# Shaping a nanobody against a WYL domain-containing protein

How do you grip a surface built largely from β-strands? Hydrophobic side chains need covering, while the polar groups among them need hydrogen-bond partners to replace water. That is the problem at this site on a WYL domain-containing protein from Bacillaceae. The structures and binding effects described here, however plausible, are computed and have not been measured.

Target: MPFLFDASQNDGVILEIIYEAKGGVLSQRRIRIKSYNDKHFIAFCLERKQTRMFRIDRLLSIAPIKHAK

Starting nanobody: QVQLVESGGGLVQAGGSLRLSCAASGRTFSTVIMGWFRQAPGKEREIVGAIDVGSGKAYYADSVRGRVTISRDYAQNTVYLQMNSLKPEDTAVYYCAAAELLSSGGGGRLVRFDYWGQGTQVTVSS

Numbering is sequential along each chain, with no antibody scheme. The binder's framework lies against target I18, V25, L26, Q28 and R30, CDR2 meets target E20, and CDR3 runs along target L59 to I62. Each round changes the baseline, meaning the best binder so far.

## Round 1: A50S

Binder A50, in CDR2, grazes target L26 and L60. Serine is expected to hurt badly, and no reliable binding pose emerges. A hydroxyl between leucines would probably lack a partner.

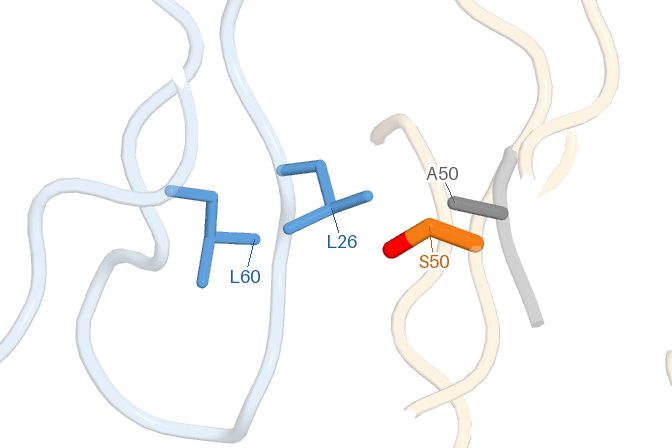
A50S beside target L26 and L60, with the old side chain gray, the new one orange and target residues blue. Here and below, any dashes link polar atoms that lie close in one sampled model; the text counts only contacts that most of the models share.

## Round 2: V111I

In CDR3, V111 pairs its backbone with that of target L60 and hydrogen-bonds to target S61. The calculation strongly disfavors isoleucine and cannot place the binder convincingly. The extra carbon may disturb that pairing.

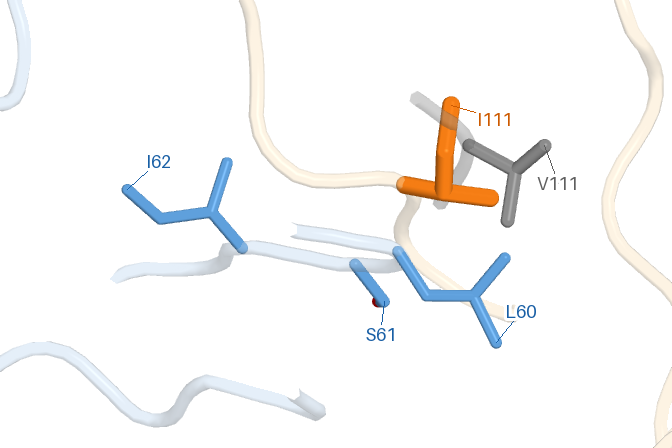
V111I overlaid on the baseline pose, with target L60, S61 and I62.

## Round 3: L110N

CDR3's L110 rests against target M1 and L59 through I62. Asparagine underperforms severely in silico, leaving the pose uncertain. An amide is likely a poor cover for this largely nonpolar patch.

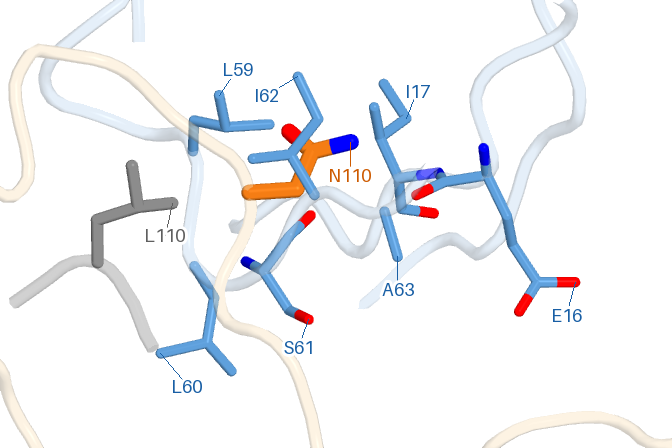
L110N overlaid on the baseline pose, near target L59 to I62.

## Round 4: A50L + G106A

A50 only brushes the target's leucines, and G106 in CDR3 has no lasting contact. The pair makes little predicted difference, so the baseline stays. L50 meets target L26 and A106 skims target I56 and D57, but binder Y60 loses its backbone bond to target G24. Gains and losses may cancel.

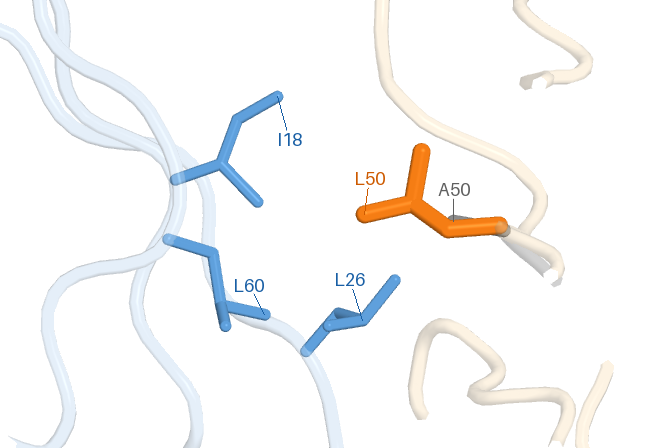
A50L with target I18, L26 and L60.

## Round 5: L110I

L110 still covers target M1 and L59 through I62. Its isomer outperforms it in silico and enters the baseline.

I110 gives up target L60 but keeps the other contacts. Binder V111 gains a backbone pairing with target I62, and binder R112 reaches target A63. Isoleucine's β-branch favors an extended backbone, which may help CDR3 lie along the target strand.

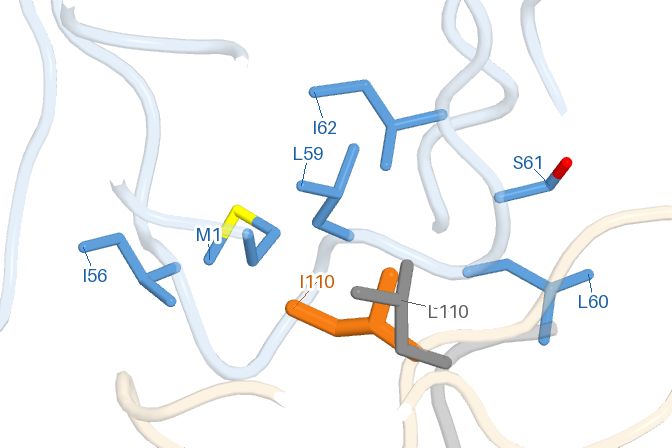
L110I among target M1 and L59 to I62.

## Round 6: V111I

V111 now pairs with the backbones of target L60 and I62, and both touches and hydrogen-bonds to target S61. Isoleucine is again expected to hurt greatly, with no dependable pose. It is β-branched like valine, so its added bulk is the likelier problem.

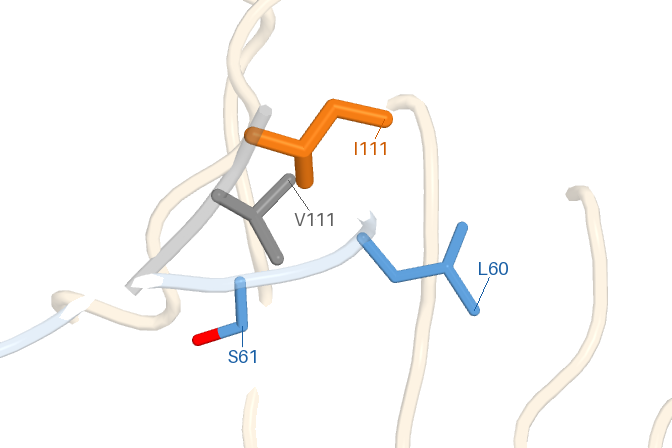
V111I beside target L60 and S61.

## Round 7: I33A + V111Y

I33, in CDR1, leans on target L60, while V111 holds the strand pairing. This combination is disfavored by the calculation.

A33 loses its contact. Y111 touches target L60 and keeps the bonds to L60 and S61, but not to I62, and binder F113 leaves target I18. A large ring evidently can fit at 111, and either change could cause the decline.

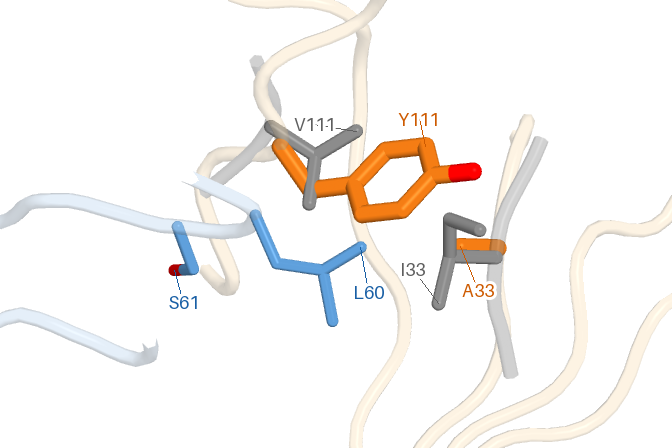
V111Y and I33A with target L60 and S61.

## Round 8: G106I + I110Y

G106 just grazes target I56, and I110 contacts target M1, L59, S61 and I62. The variant falls far below the baseline in silico. I106 reaches target M1, P2 and I56, but Y110 retains only M1 and I62. The ring may fit poorly, although this round cannot separate the changes.

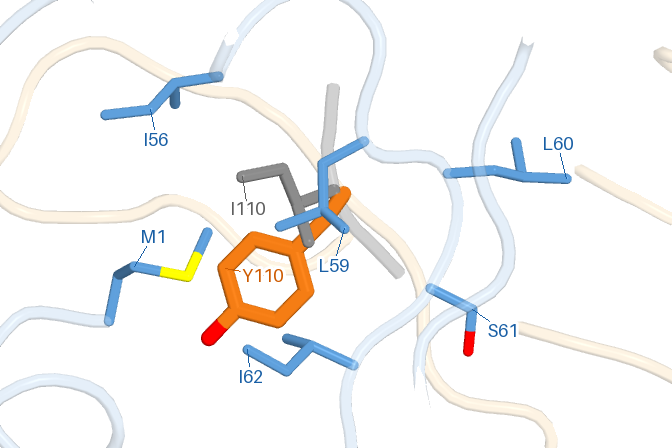
I110Y with target M1 and L59 to I62.

## Round 9: I110R

I110 sits against the same mostly hydrophobic patch. Arginine is heavily disfavored, and the calculation finds no trustworthy pose. As with asparagine, burying a polar group here probably costs too much.

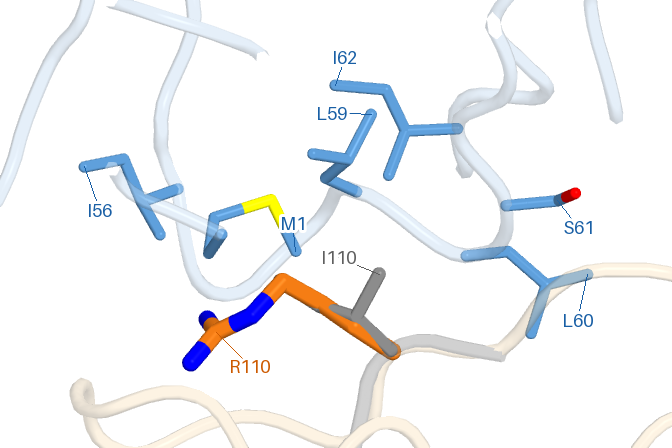
I110R near target M1, I56 and L59 to I62.

## Round 10: R109L + I110L

CDR3's R109 lightly touches target L59 and L60, next to I110 on its patch. The two leucines are expected to hurt.

Each keeps its predecessor's contacts, yet the binder's V111 bond to target I62 and R112 contact with target A63 disappear. Both arrived with I110, which suggests that the reversion matters, though R109L may contribute.

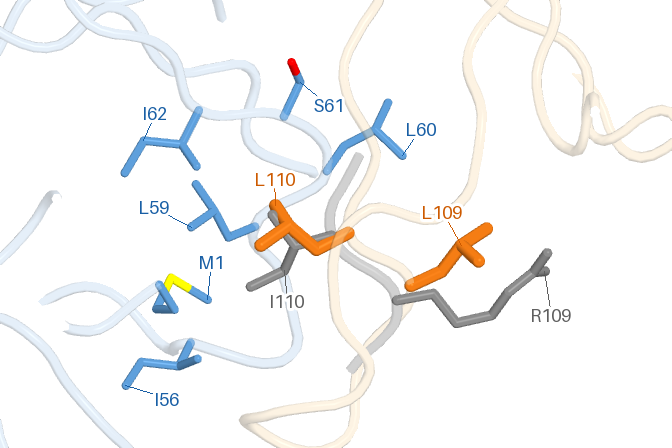
I110L and R109L beside target M1 and L59 to I62.

## Round 11: F29S + Y59H

F29, in CDR1, makes no sustained contact, while Y59 in CDR2 lies against target E20 and L26. The calculation favors the pair, and both changes carry forward.

S29 stays off the target. H59 keeps tyrosine's contacts, touches target G24 and hydrogen-bonds to E20, while binder K57 loses its salt bridge to that glutamate. The imidazole's bond is a plausible source of the gain, but neither change is tested alone.

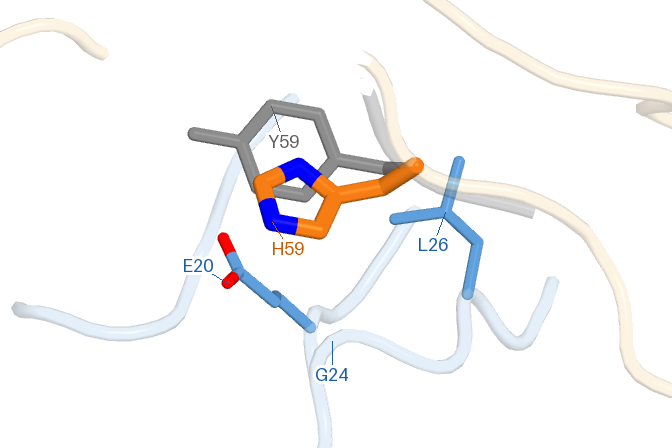
Y59H with target E20, G24 and L26.

## Round 12: S104D

S104 in CDR3 has no regular partner on the target. Aspartate is predicted to be roughly neutral and is not kept. D104 touches target M1 and hydrogen-bonds to the backbone of M1 and F3. Bonds to a possibly mobile chain end may barely repay the loss of water.

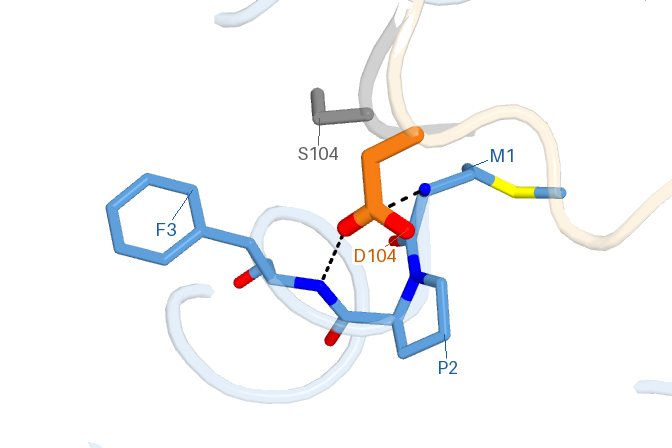
S104D beside target M1, P2 and F3.

## Round 13: G106W

G106 makes no persistent contact in this baseline. Tryptophan performs about equally in silico, so glycine stays. W106 spreads over target M1, P2, F5, Y36 and I56, and the contacts do not explain why this brings no gain.

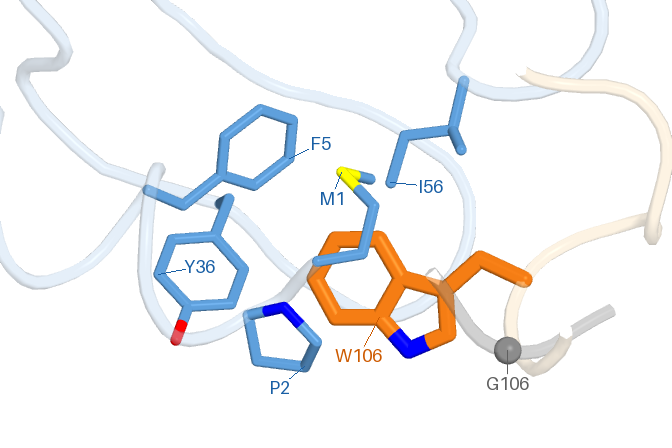
G106W with target M1, P2, F5, Y36 and I56, the old binder overlaid on the new pose.

## Round 14: G105Y + I110M

G105 in CDR3 stays clear of the target, and I110 touches target M1 and L59. Together these changes are expected to hurt considerably.

Y105 contacts target P2, F5, Y36, D38 and I56 and bonds to the N37 backbone. M110 adds target F5, while binder I47 loses its packing against target Q28. Losing glycine's flexibility or isoleucine's branch could outweigh the added surface.

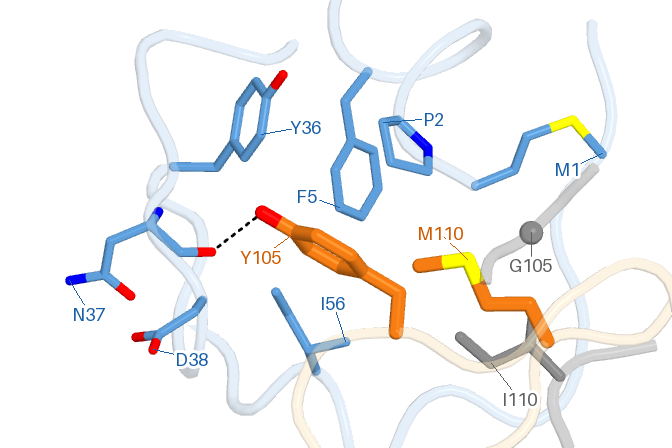
I110M and G105Y with target M1, P2, F5, Y36 to D38 and I56.

## Round 15: F113W

F113, in CDR3, covers target I18 and S61. Tryptophan outperforms it in silico and joins the baseline.

W113 keeps both contacts and adds a hydrogen bond to S61, presumably through its indole NH. Matching a nonpolar residue and a hydroxyl with one side chain seems to outweigh several losses, including binder V111's bond to target I62 and binder R112's contact with target A63.

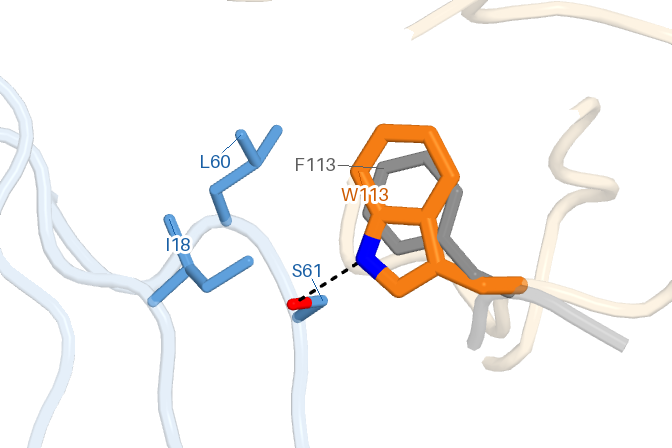
F113W with target I18, L60 and S61.

## Round 16: H59Y + I110L

H59 bonds to target E20, and I110 contacts target M1, L59 and S61. Restoring both starting residues is strongly disfavored by the calculation. Y59 lacks the E20 bond, and L110 shifts to target L4 and I62. This fits rounds 5 and 11, without showing which reversion costs more.

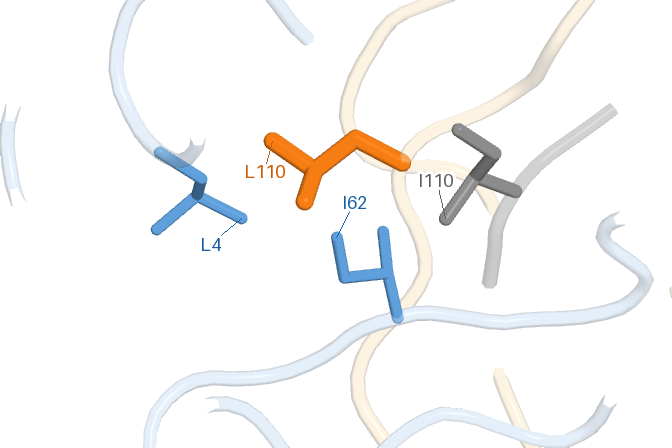
I110L with target L4 and I62, the old binder overlaid on the new pose.

## Round 17: L102K

L102 in CDR3 makes only glancing contact with target L4 and I62. Lysine underperforms by a wide margin in silico. K102 has no stable target contact, but so small a loss hardly explains the result. Leucine may also support the loop's shape.

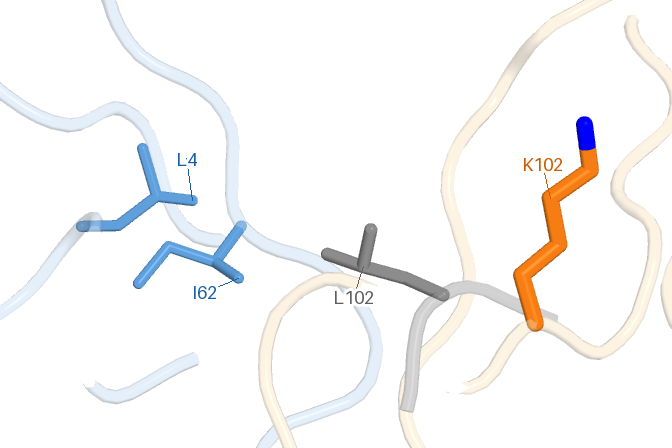
L102K near target L4 and I62.

## Round 18: W113L

W113 spans target I18 and S61 and bonds to the serine. Leucine is expected to do serious harm, and the pose becomes unreliable. Since phenylalanine holds a pose without that bond, the broad aromatic face probably matters in itself.

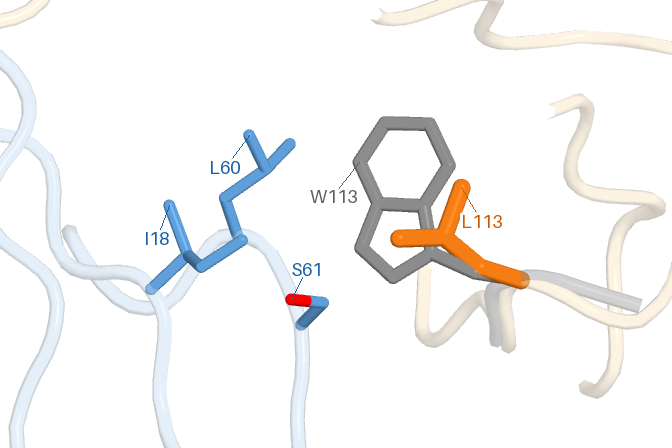
W113L overlaid on the baseline pose, with target I18, L60 and S61.

## Round 19: G106I

G106 again just skims target I56. The calculation is essentially indifferent to isoleucine, and the baseline stands. I106 touches target M1, P2 and I56, as in round 8, which points toward I110Y as the cause of that earlier drop.

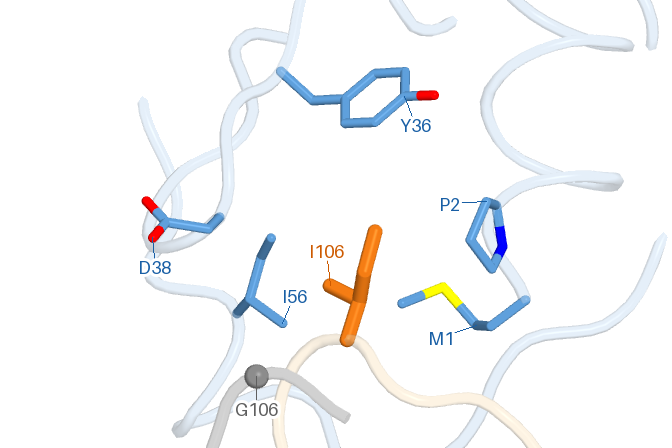
G106I with target M1, P2, Y36, D38 and I56.

## What this target wants

The best design comes from round 15 and carries F29S + Y59H + L110I + F113W. It far outperforms the start in silico, with a confidently modelled interface.

Final nanobody: QVQLVESGGGLVQAGGSLRLSCAASGRTSSTVIMGWFRQAPGKEREIVGAIDVGSGKAHYADSVRGRVTISRDYAQNTVYLQMNSLKPEDTAVYYCAAAELLSSGGGGRIVRWDYWGQGTQVTVSS

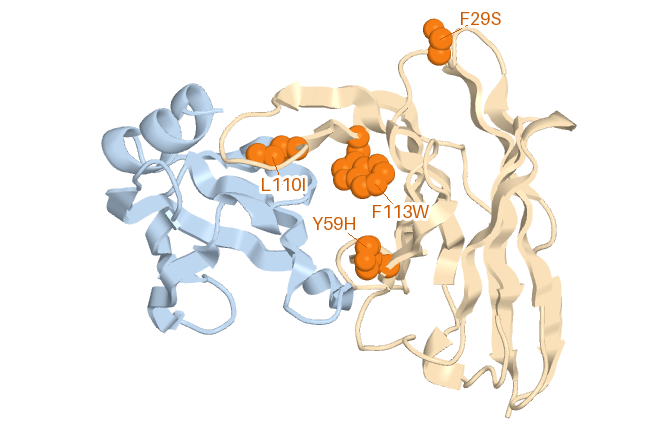
The final complex, with the target pale blue, the binder pale orange and side chains that differ from the start as orange spheres.

The predictions favor a CDR3 fitted closely to the target strand around L60 and S61. That means hydrophobic, β-branched isoleucine at binder 110, valine with its backbone pairing at 111, and an aromatic at 113, preferably tryptophan. In CDR2 they favor histidine at 59 facing target E20, although its gain comes together with F29S.

The framework supplies the rest, untested by these changes. Binder F37 and I47 cover target I18, binder Y60 pairs with the backbone of target L26, and binder E44 forms a salt bridge with target R30.

The calculations argue against polar or charged replacements at binder 50, 102 and 110, isoleucine at 111 and leucine at 113. Reaching from positions 104 to 106 toward the target's N-terminus adds contacts but brings no predicted gain in binding.